Client: The target is bacterial 3-oxoacyl-[acyl-carrier-protein] reductase, FabG.

Target sequence: MPKRALVTGANRGIGYGIAKGLLKEGLDVVIGARDASSGAEAAQQLQCGHIQLDVADLGSIERAIDDIGAIDVLVNNAGVLYEEPMLENPAHFEQSMQVMLHGPFHLIRRVAPSMAEKQYGRIVNVSSEWGSFAQGLEAPPGPYGVAKAALNALTLALARELPSSVKINAMCPGWVATEMGGSSAPLSVEQGADTAVWLATLDDDGPTGGFFQNRHHIGW

Starting minibinder: SNNPNAGALVRIAIDMPDNLKGNVVVLIKIKVERQGKEETYYIIMKASAKDTDKEILAEALEEIKDTLKEKAGFTDEDVEMLGLSV

Structure prediction before any mutation:
Amino acid sequence: MPKRALVTGANRGIGYGIAKGLLKEGLDVVIGARDASSGAEAAQQLQCGHIQLDVADLGSIERAIDDIGAIDVLVNNAGVLYEEPMLENPAHFEQSMQVMLHGPFHLIRRVAPSMAEKQYGRIVNVSSEWGSFAQGLEAPPGPYGVAKAALNALTLALARELPSSVKINAMCPGWVATEMGGSSAPLSVEQGADTAVWLATLDDDGPTGGFFQNRHHIGW
Amino acid sequence: SNNPNAGALVRIAIDMPDNLKGNVVVLIKIKVERQGKEETYYIIMKASAKDTDKEILAEALEEIKDTLKEKAGFTDEDVEMLGLSV
């Protein structure tokens, strides 16, 4: 039986690229999207399942997981970005935390018990360099970096509580690197998604509790 | 030619989170390493949620090229030599 994956915020962007990569790896993929119609369009393009899922809404999470049932792979990719200075709009701070911290927490809470019972799970939290203390939190204004730093902390802390058979890791979308006179350097969502696909398909001896970019461990 | 940008290494990271209300906010981080120094440039870009990912990335590429020329001192020829594409 193929492994079953849920990818949140997967109607476009990095989440869509992750879903596509997991399908190429032979997984049974369900994409989640807050907007049901764009989710259905993306699922038709990918030829996979889809479900309406607003990760900021606990009722939506409960209904979605009840419908999907047991999953082997959870990719928490849903995100929002508010560019205004953080103190200017407390509702944007609250929404950022709901989407990028609370949502992943509640989804993990719902899926991790089954993963532990069957002794297999892969949880990938799509984070950002902008949430990295090792990189100095060089984020632009707004709550995005704070929410991603919190998601990093959640990842590390939960890795210590989950059995070794249930792996949980965070990642950043990958860097594109080029130099003068070098080879072609394409920008694509697939390149940004690659590390998440790798973390979602780890063998049993793969890492847990780590932060990765371009398949390499990076500092928090 | 004594080009100060010869051998420059350019790294680009793009965050493209799902967004609300018909637009997308894209964060772009550019690191330029040349002559033993590293400089970082940030772009916050708005795009229409009606645009495809490829169209949004094409718009981002133009912002990156403009930033390299306007802030990092790259010429048109320098940018072309980086081989960036969508």

Consultant: Every structure and outcome here is predicted, and none is measured.

Client: The binder's last residue, Val86, only grazes target Leu187. What consequence does Val86Phe have for binding?

Consultant: Predicted binding becomes much weaker, and the parent, the best design so far, stays. The mutant has no reliable pose. The ring may be hard to accommodate, but so slight an original contact explains little.

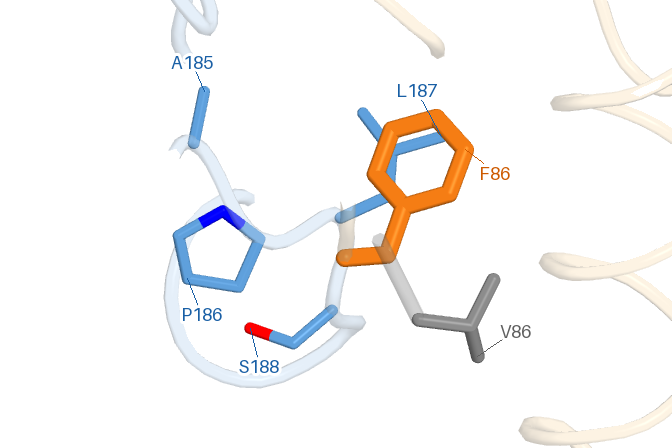
Val86Phe overlaid on the parent's pose near target Leu187, with the old side chain gray, the new one orange and target residues blue. The close-ups each come from a single predicted structure, whose polar contacts are dashed; the discussion ignores those that don't recur across predictions.

Client: In the binder's second strand, Val25 touches target Leu81, while Leu27 lies against target Leu81, Trp130, Pro140 and Tyr144. Do Val25Glu and Leu27Gln together compromise recognition?

Consultant: Yes, predicted recognition suffers badly, so both are dropped. Glu25 sits near the like-charged target Glu83, and Gln27 loses Pro140. Repulsion and polar groups on a greasy patch are plausible causes, though their shares cannot be separated.

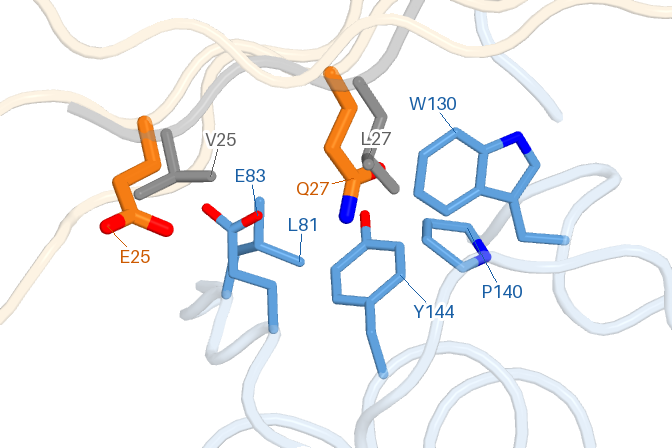
Val25Glu and Leu27Gln with target Leu81, Glu83, Trp130, Pro140 and Tyr144.

Client: Binder Leu9, in the first strand, skims target residues 177 to 179. Asp53, in the first helix, forms a salt bridge with target Arg12, hydrogen-bonds to the Gly13 backbone and touches Val189. What would you anticipate from Leu9Ala with Asp53Glu?

Consultant: A decline in predicted binding, so the parent stays. Ala9 remains peripheral, while Glu53 keeps Gly13 and Val189 but loses the salt bridge. The longer acid may misplace its charge, although Leu9Ala could contribute too.

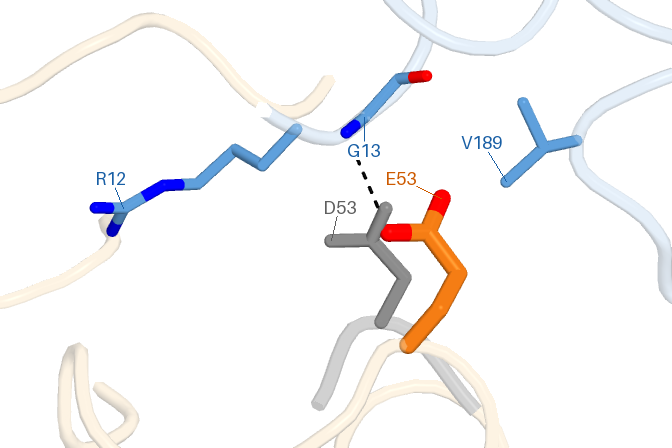
Asp53Glu with target Arg12, Gly13 and Val189.

Client: Binder Val25 rests on target Leu81. What does Val25Ile do to binding?

Consultant: Binding is predicted to become far weaker, and valine stays. No dependable pose emerges. Perhaps there is no room for even one more carbon.

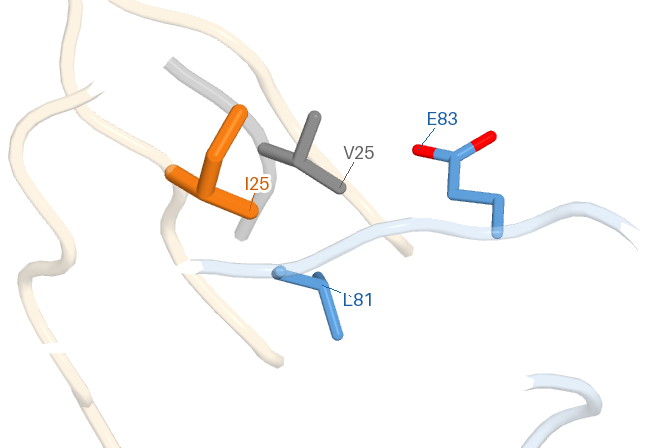
Val25Ile near target Leu81 and Glu83.

Client: Does Asp53Arg, replacing the binder's partner for target Arg12, compromise recognition?

Consultant: Yes, severely in the prediction, so aspartate stays. Arg53 gives up Arg12, Gly13 and Val189 for contact with target Tyr16 and a salt bridge to Glu190. Arg12 probably repels it, and the new pairing apparently cannot compensate.

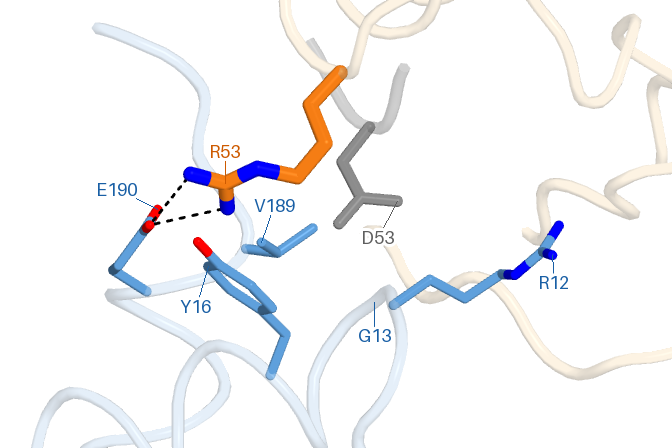
Asp53Arg with target Arg12, Gly13, Tyr16, Val189 and Glu190.

Client: Leu57, in the binder's first helix, leans on target Ser188. What would you expect from Leu57Pro?

Consultant: A steep decline in predicted binding, and the mutant is discarded. It cannot be placed with confidence. Proline lacks the backbone hydrogen that a helix needs for bonding, so it probably disturbs the fold.

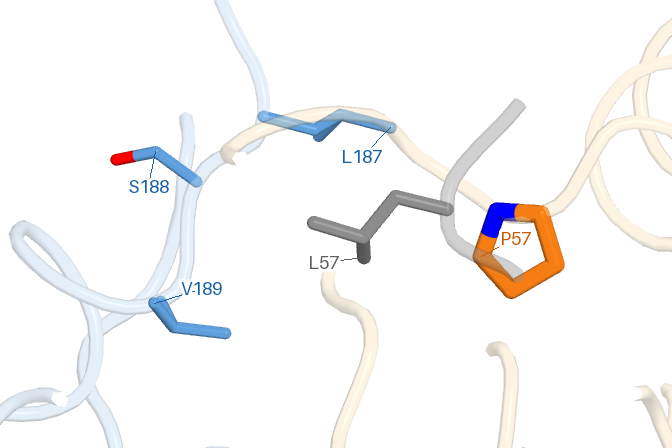
Leu57Pro overlaid on the parent's pose beside target Leu187, Ser188 and Val189.

Client: Pro17, in the binder's first strand, contacts target Val80, Leu81 and Tyr144. Lys31, in the second, just reaches target Gln135. What follows from Pro17Asn with Lys31Leu?

Consultant: Computed binding becomes much weaker, and neither is kept. Losing proline's rigidity and nonpolar contacts may matter, but with two mutations and no trustworthy pose, the cause stays open.

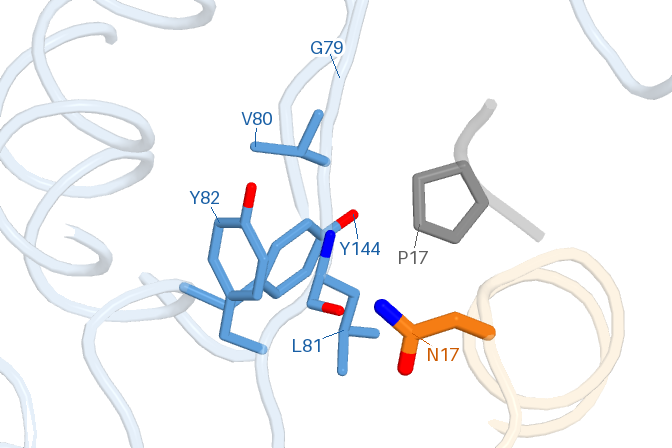
Pro17Asn overlaid on the parent's pose near target Val80, Leu81 and Tyr144.

Client: Tyr42, in the binder's third strand, touches target Trp130 and Glu138, hydrogen-bonding to the latter. Does Tyr42Lys compromise recognition?

Consultant: No, predicted recognition improves, and this mutant becomes the parent. Lys42 keeps Trp130 and forms a salt bridge with Glu138, while binder Ile14 and Leu57 gain contact with target Trp175. The benefit could come from the charge or from removing a bulky ring.

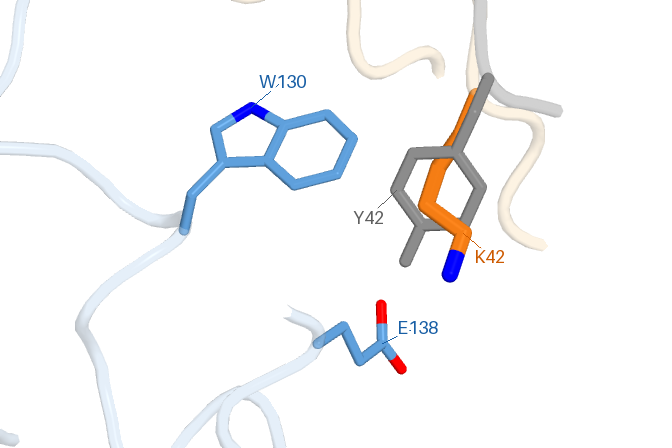
Tyr42Lys with target Trp130 and Glu138.

Client: Binder Leu27 spans target Leu81, Trp130, Pro140 and Tyr144. What would you anticipate from Leu27Val?

Consultant: A decline in modelled binding, so leucine stays. Val27 reaches only Trp130, which suggests that this patch needs length as well as hydrophobicity.

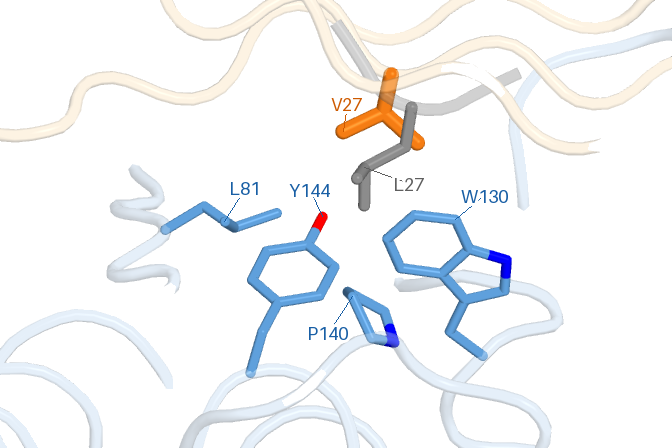
Leu27Val with target Leu81, Trp130, Pro140 and Tyr144.

Client: Binder Lys42 now lies against target Trp130 and pairs with Glu138. What consequence does Lys42Val have?

Consultant: Essentially none for predicted binding, and the parent keeps lysine. Val42 touches Trp130 without a salt bridge. That bridge therefore looks dispensable, and the earlier gain may owe more to removing tyrosine.

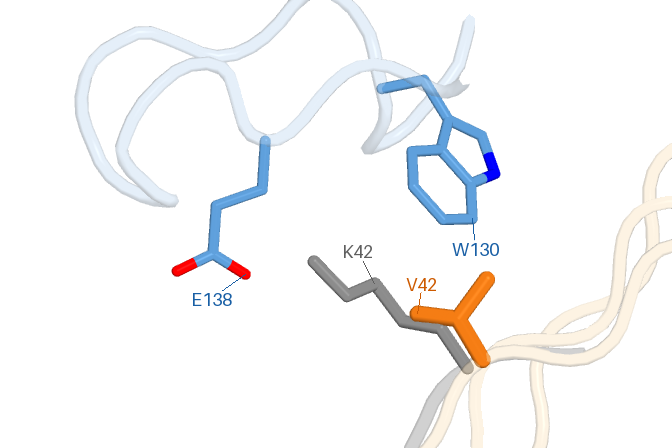
Lys42Val with target Trp130 and Glu138.

Client: At that same binder position, beside target Trp130 and Glu138, does Lys42Phe compromise recognition?

Consultant: Yes, predicted recognition is greatly compromised, and lysine stays. No convincing pose is found. Both aromatic residues fare worse than lysine or valine, so a ring may fit poorly here, with tyrosine perhaps partly rescued by its hydrogen bond.

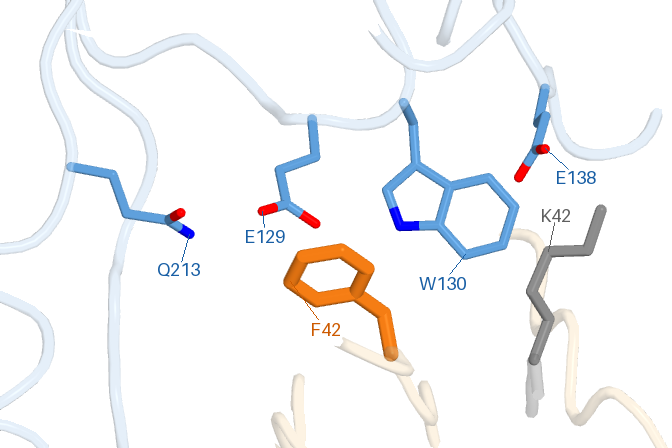
Lys42Phe overlaid on the parent's pose near target Glu129, Trp130, Glu138 and Gln213.

Client: Asp51, in a binder loop, hydrogen-bonds through its backbone to target Arg12. What would you expect from Asp51Lys?

Consultant: An improvement in predicted binding, so it joins Lys42 in the parent. Lys51 makes the same backbone bond, and the contacts do not explain the gain. A longer-range charge effect or altered loop preferences are possibilities.

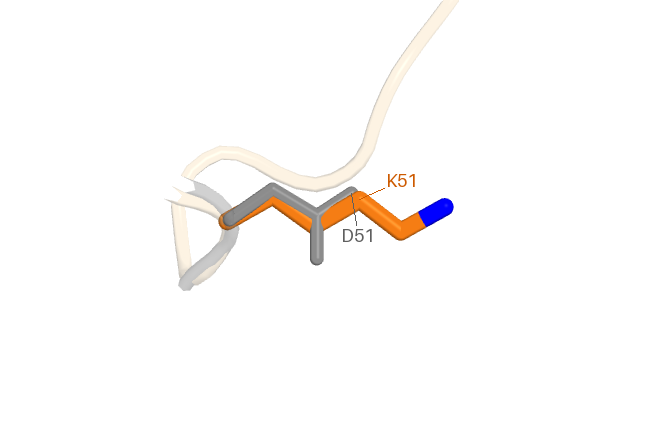
Asp51Lys, with no target residue close enough to be drawn.

Client: Binder Gly83, also in a loop, shares a backbone hydrogen bond with target Ala185. What does Gly83Ala do to binding?

Consultant: Predicted binding is about unchanged, and glycine stays. Ala83 bonds to the backbone of target Leu187 instead. Elsewhere, binder Ala8 and Val10 gain packing against target Met180 while binder Asp78 loses it, so gains and losses may cancel.

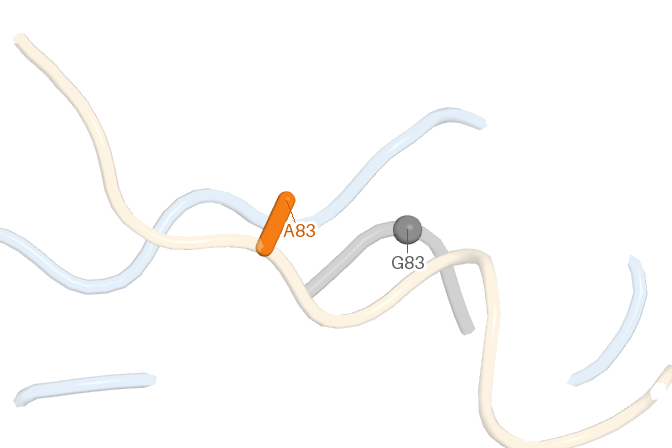
Gly83Ala, with the parent overlaid on the mutant's pose and no target residue close enough to be drawn.

Client: Binder Pro17 still contacts target Val80, Leu81 and Tyr144. In this parent, Lys31 forms a salt bridge with target Glu129 and a hydrogen bond with Gln135. Do Pro17Arg and Lys31Trp together compromise recognition?

Consultant: No, predicted recognition improves, and both enter the parent. Arg17 keeps proline's contacts, adds target Gly79, and hydrogen-bonds to Tyr144 and the Asn77 backbone, despite the nearby positive charge of target Lys148. Trp31 rests on Glu129, which loses its salt bridges to binder positions 29 and 31. Arginine's long stem and polar tip plausibly suit this site, but neither mutation can be credited alone.

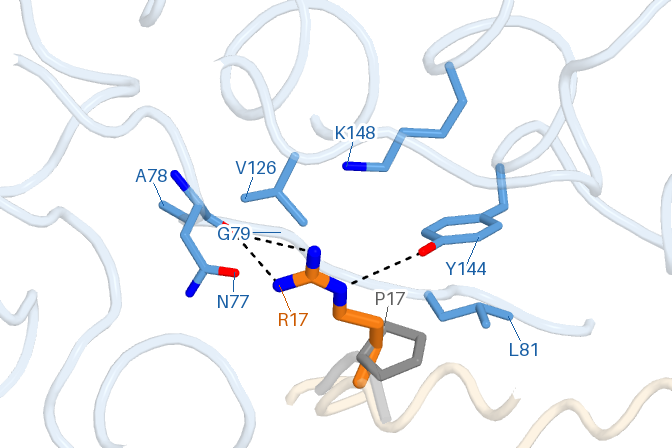
Pro17Arg with target Asn77, Gly79, Leu81, Tyr144 and Lys148.

Client: Binder Leu27 still covers target Leu81, Trp130, Pro140 and Tyr144, and Leu57 touches target Trp175 and Ser188. What would you anticipate from Leu27Val with Leu57Ile?

Consultant: A decline in computed binding, so neither is kept. Val27 loses Pro140 and Tyr144, while Ile57 trades Trp175 for target Leu187 and Val189. Leu27Val is unfavorable alone in an earlier parent and may account for this, leaving the effect of Leu57Ile uncertain.

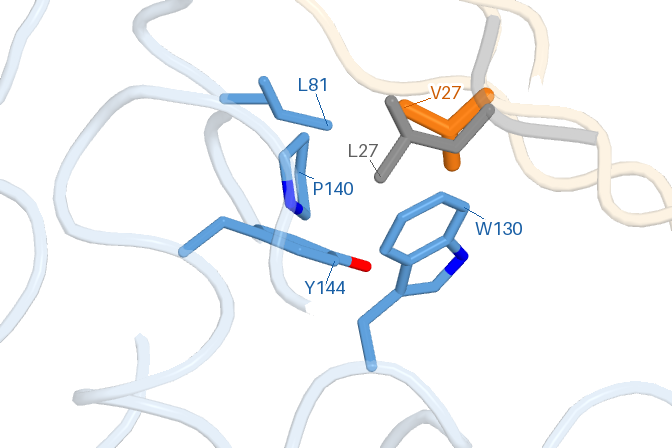
Leu27Val beside target Leu81, Trp130, Pro140 and Tyr144.

Client: With binder Leu27 on that same patch, what consequence does Leu27Lys have?

Consultant: Predicted binding becomes weaker, and leucine stays. Lys27 loses target Pro140 but gains a hydrogen bond to Ser128 and a salt bridge with Glu129. Binder Ile12 and Ile14 also lose their backbone bonds to target Trp175. Those losses and the cost of partly burying a charge probably outweigh the new bonds.

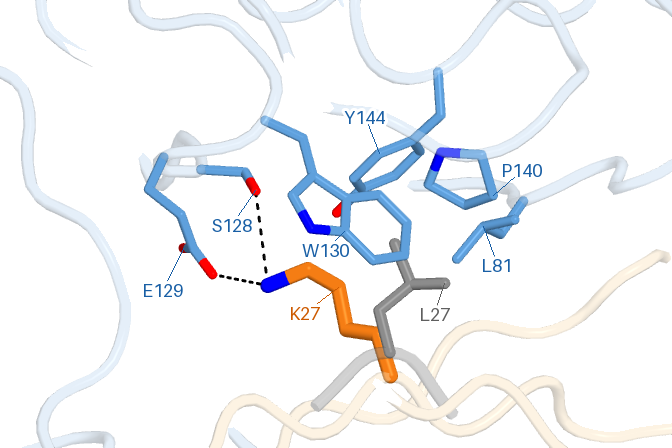
Leu27Lys with target Leu81, Ser128, Glu129, Trp130, Pro140 and Tyr144.

Client: Which design comes out best overall?

Consultant: The one carrying Pro17Arg, Lys31Trp, Tyr42Lys and Asp51Lys. It is predicted to bind far better than the start, with a confidently modelled interface.

Final sequence: SNNPNAGALVRIAIDMRDNLKGNVVVLIKIWVERQGKEETYKIIMKASAKKTDKEILAEALEEIKDTLKEKAGFTDEDVEMLGLSV

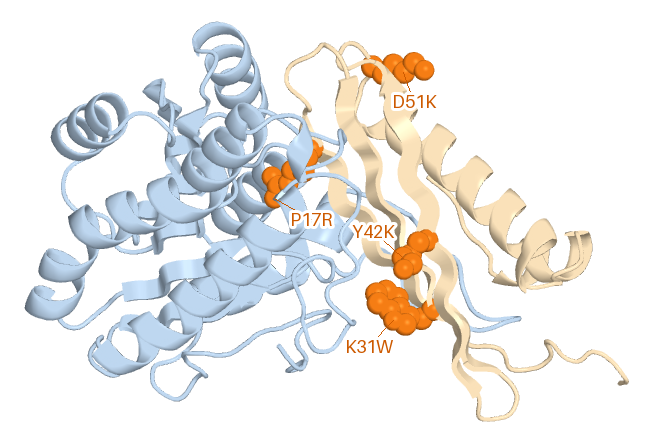
The final complex, with the target pale blue, the binder pale orange and the side chains changed from the start as orange spheres.

Client: What does this target want from a binder?

Consultant: The predictions favor an interface built on backbone hydrogen bonds, from binder residues 8 to 14 onto target residues 175 to 180, and from binder residues 81 to 85 onto target Thr178, Gly181, Ala185 and Leu187. Binder Asp15 adds side-chain bonds to target Ser128 and Tyr144, though no mutant tests it.

Among the binder's tested side chains, they favor leucine at 27 to span the target's hydrophobic patch, a compact valine at 25 against target Leu81, and a short acid at 53 facing target Arg12. Position 42 does best with lysine or valine against target Trp130, and 57 is served by a helix-friendly leucine. Arginine at 17 and tryptophan at 31 are favored as a pair, and lysine at 51 for reasons that remain unclear.

They disfavor shorter or polar residues at 27, larger ones at 25, aromatic rings at 42, charge reversal at 53, proline at 57 and phenylalanine at 86. Nor do they reward a new salt bridge at 27 or 53 that comes at the cost of existing contacts.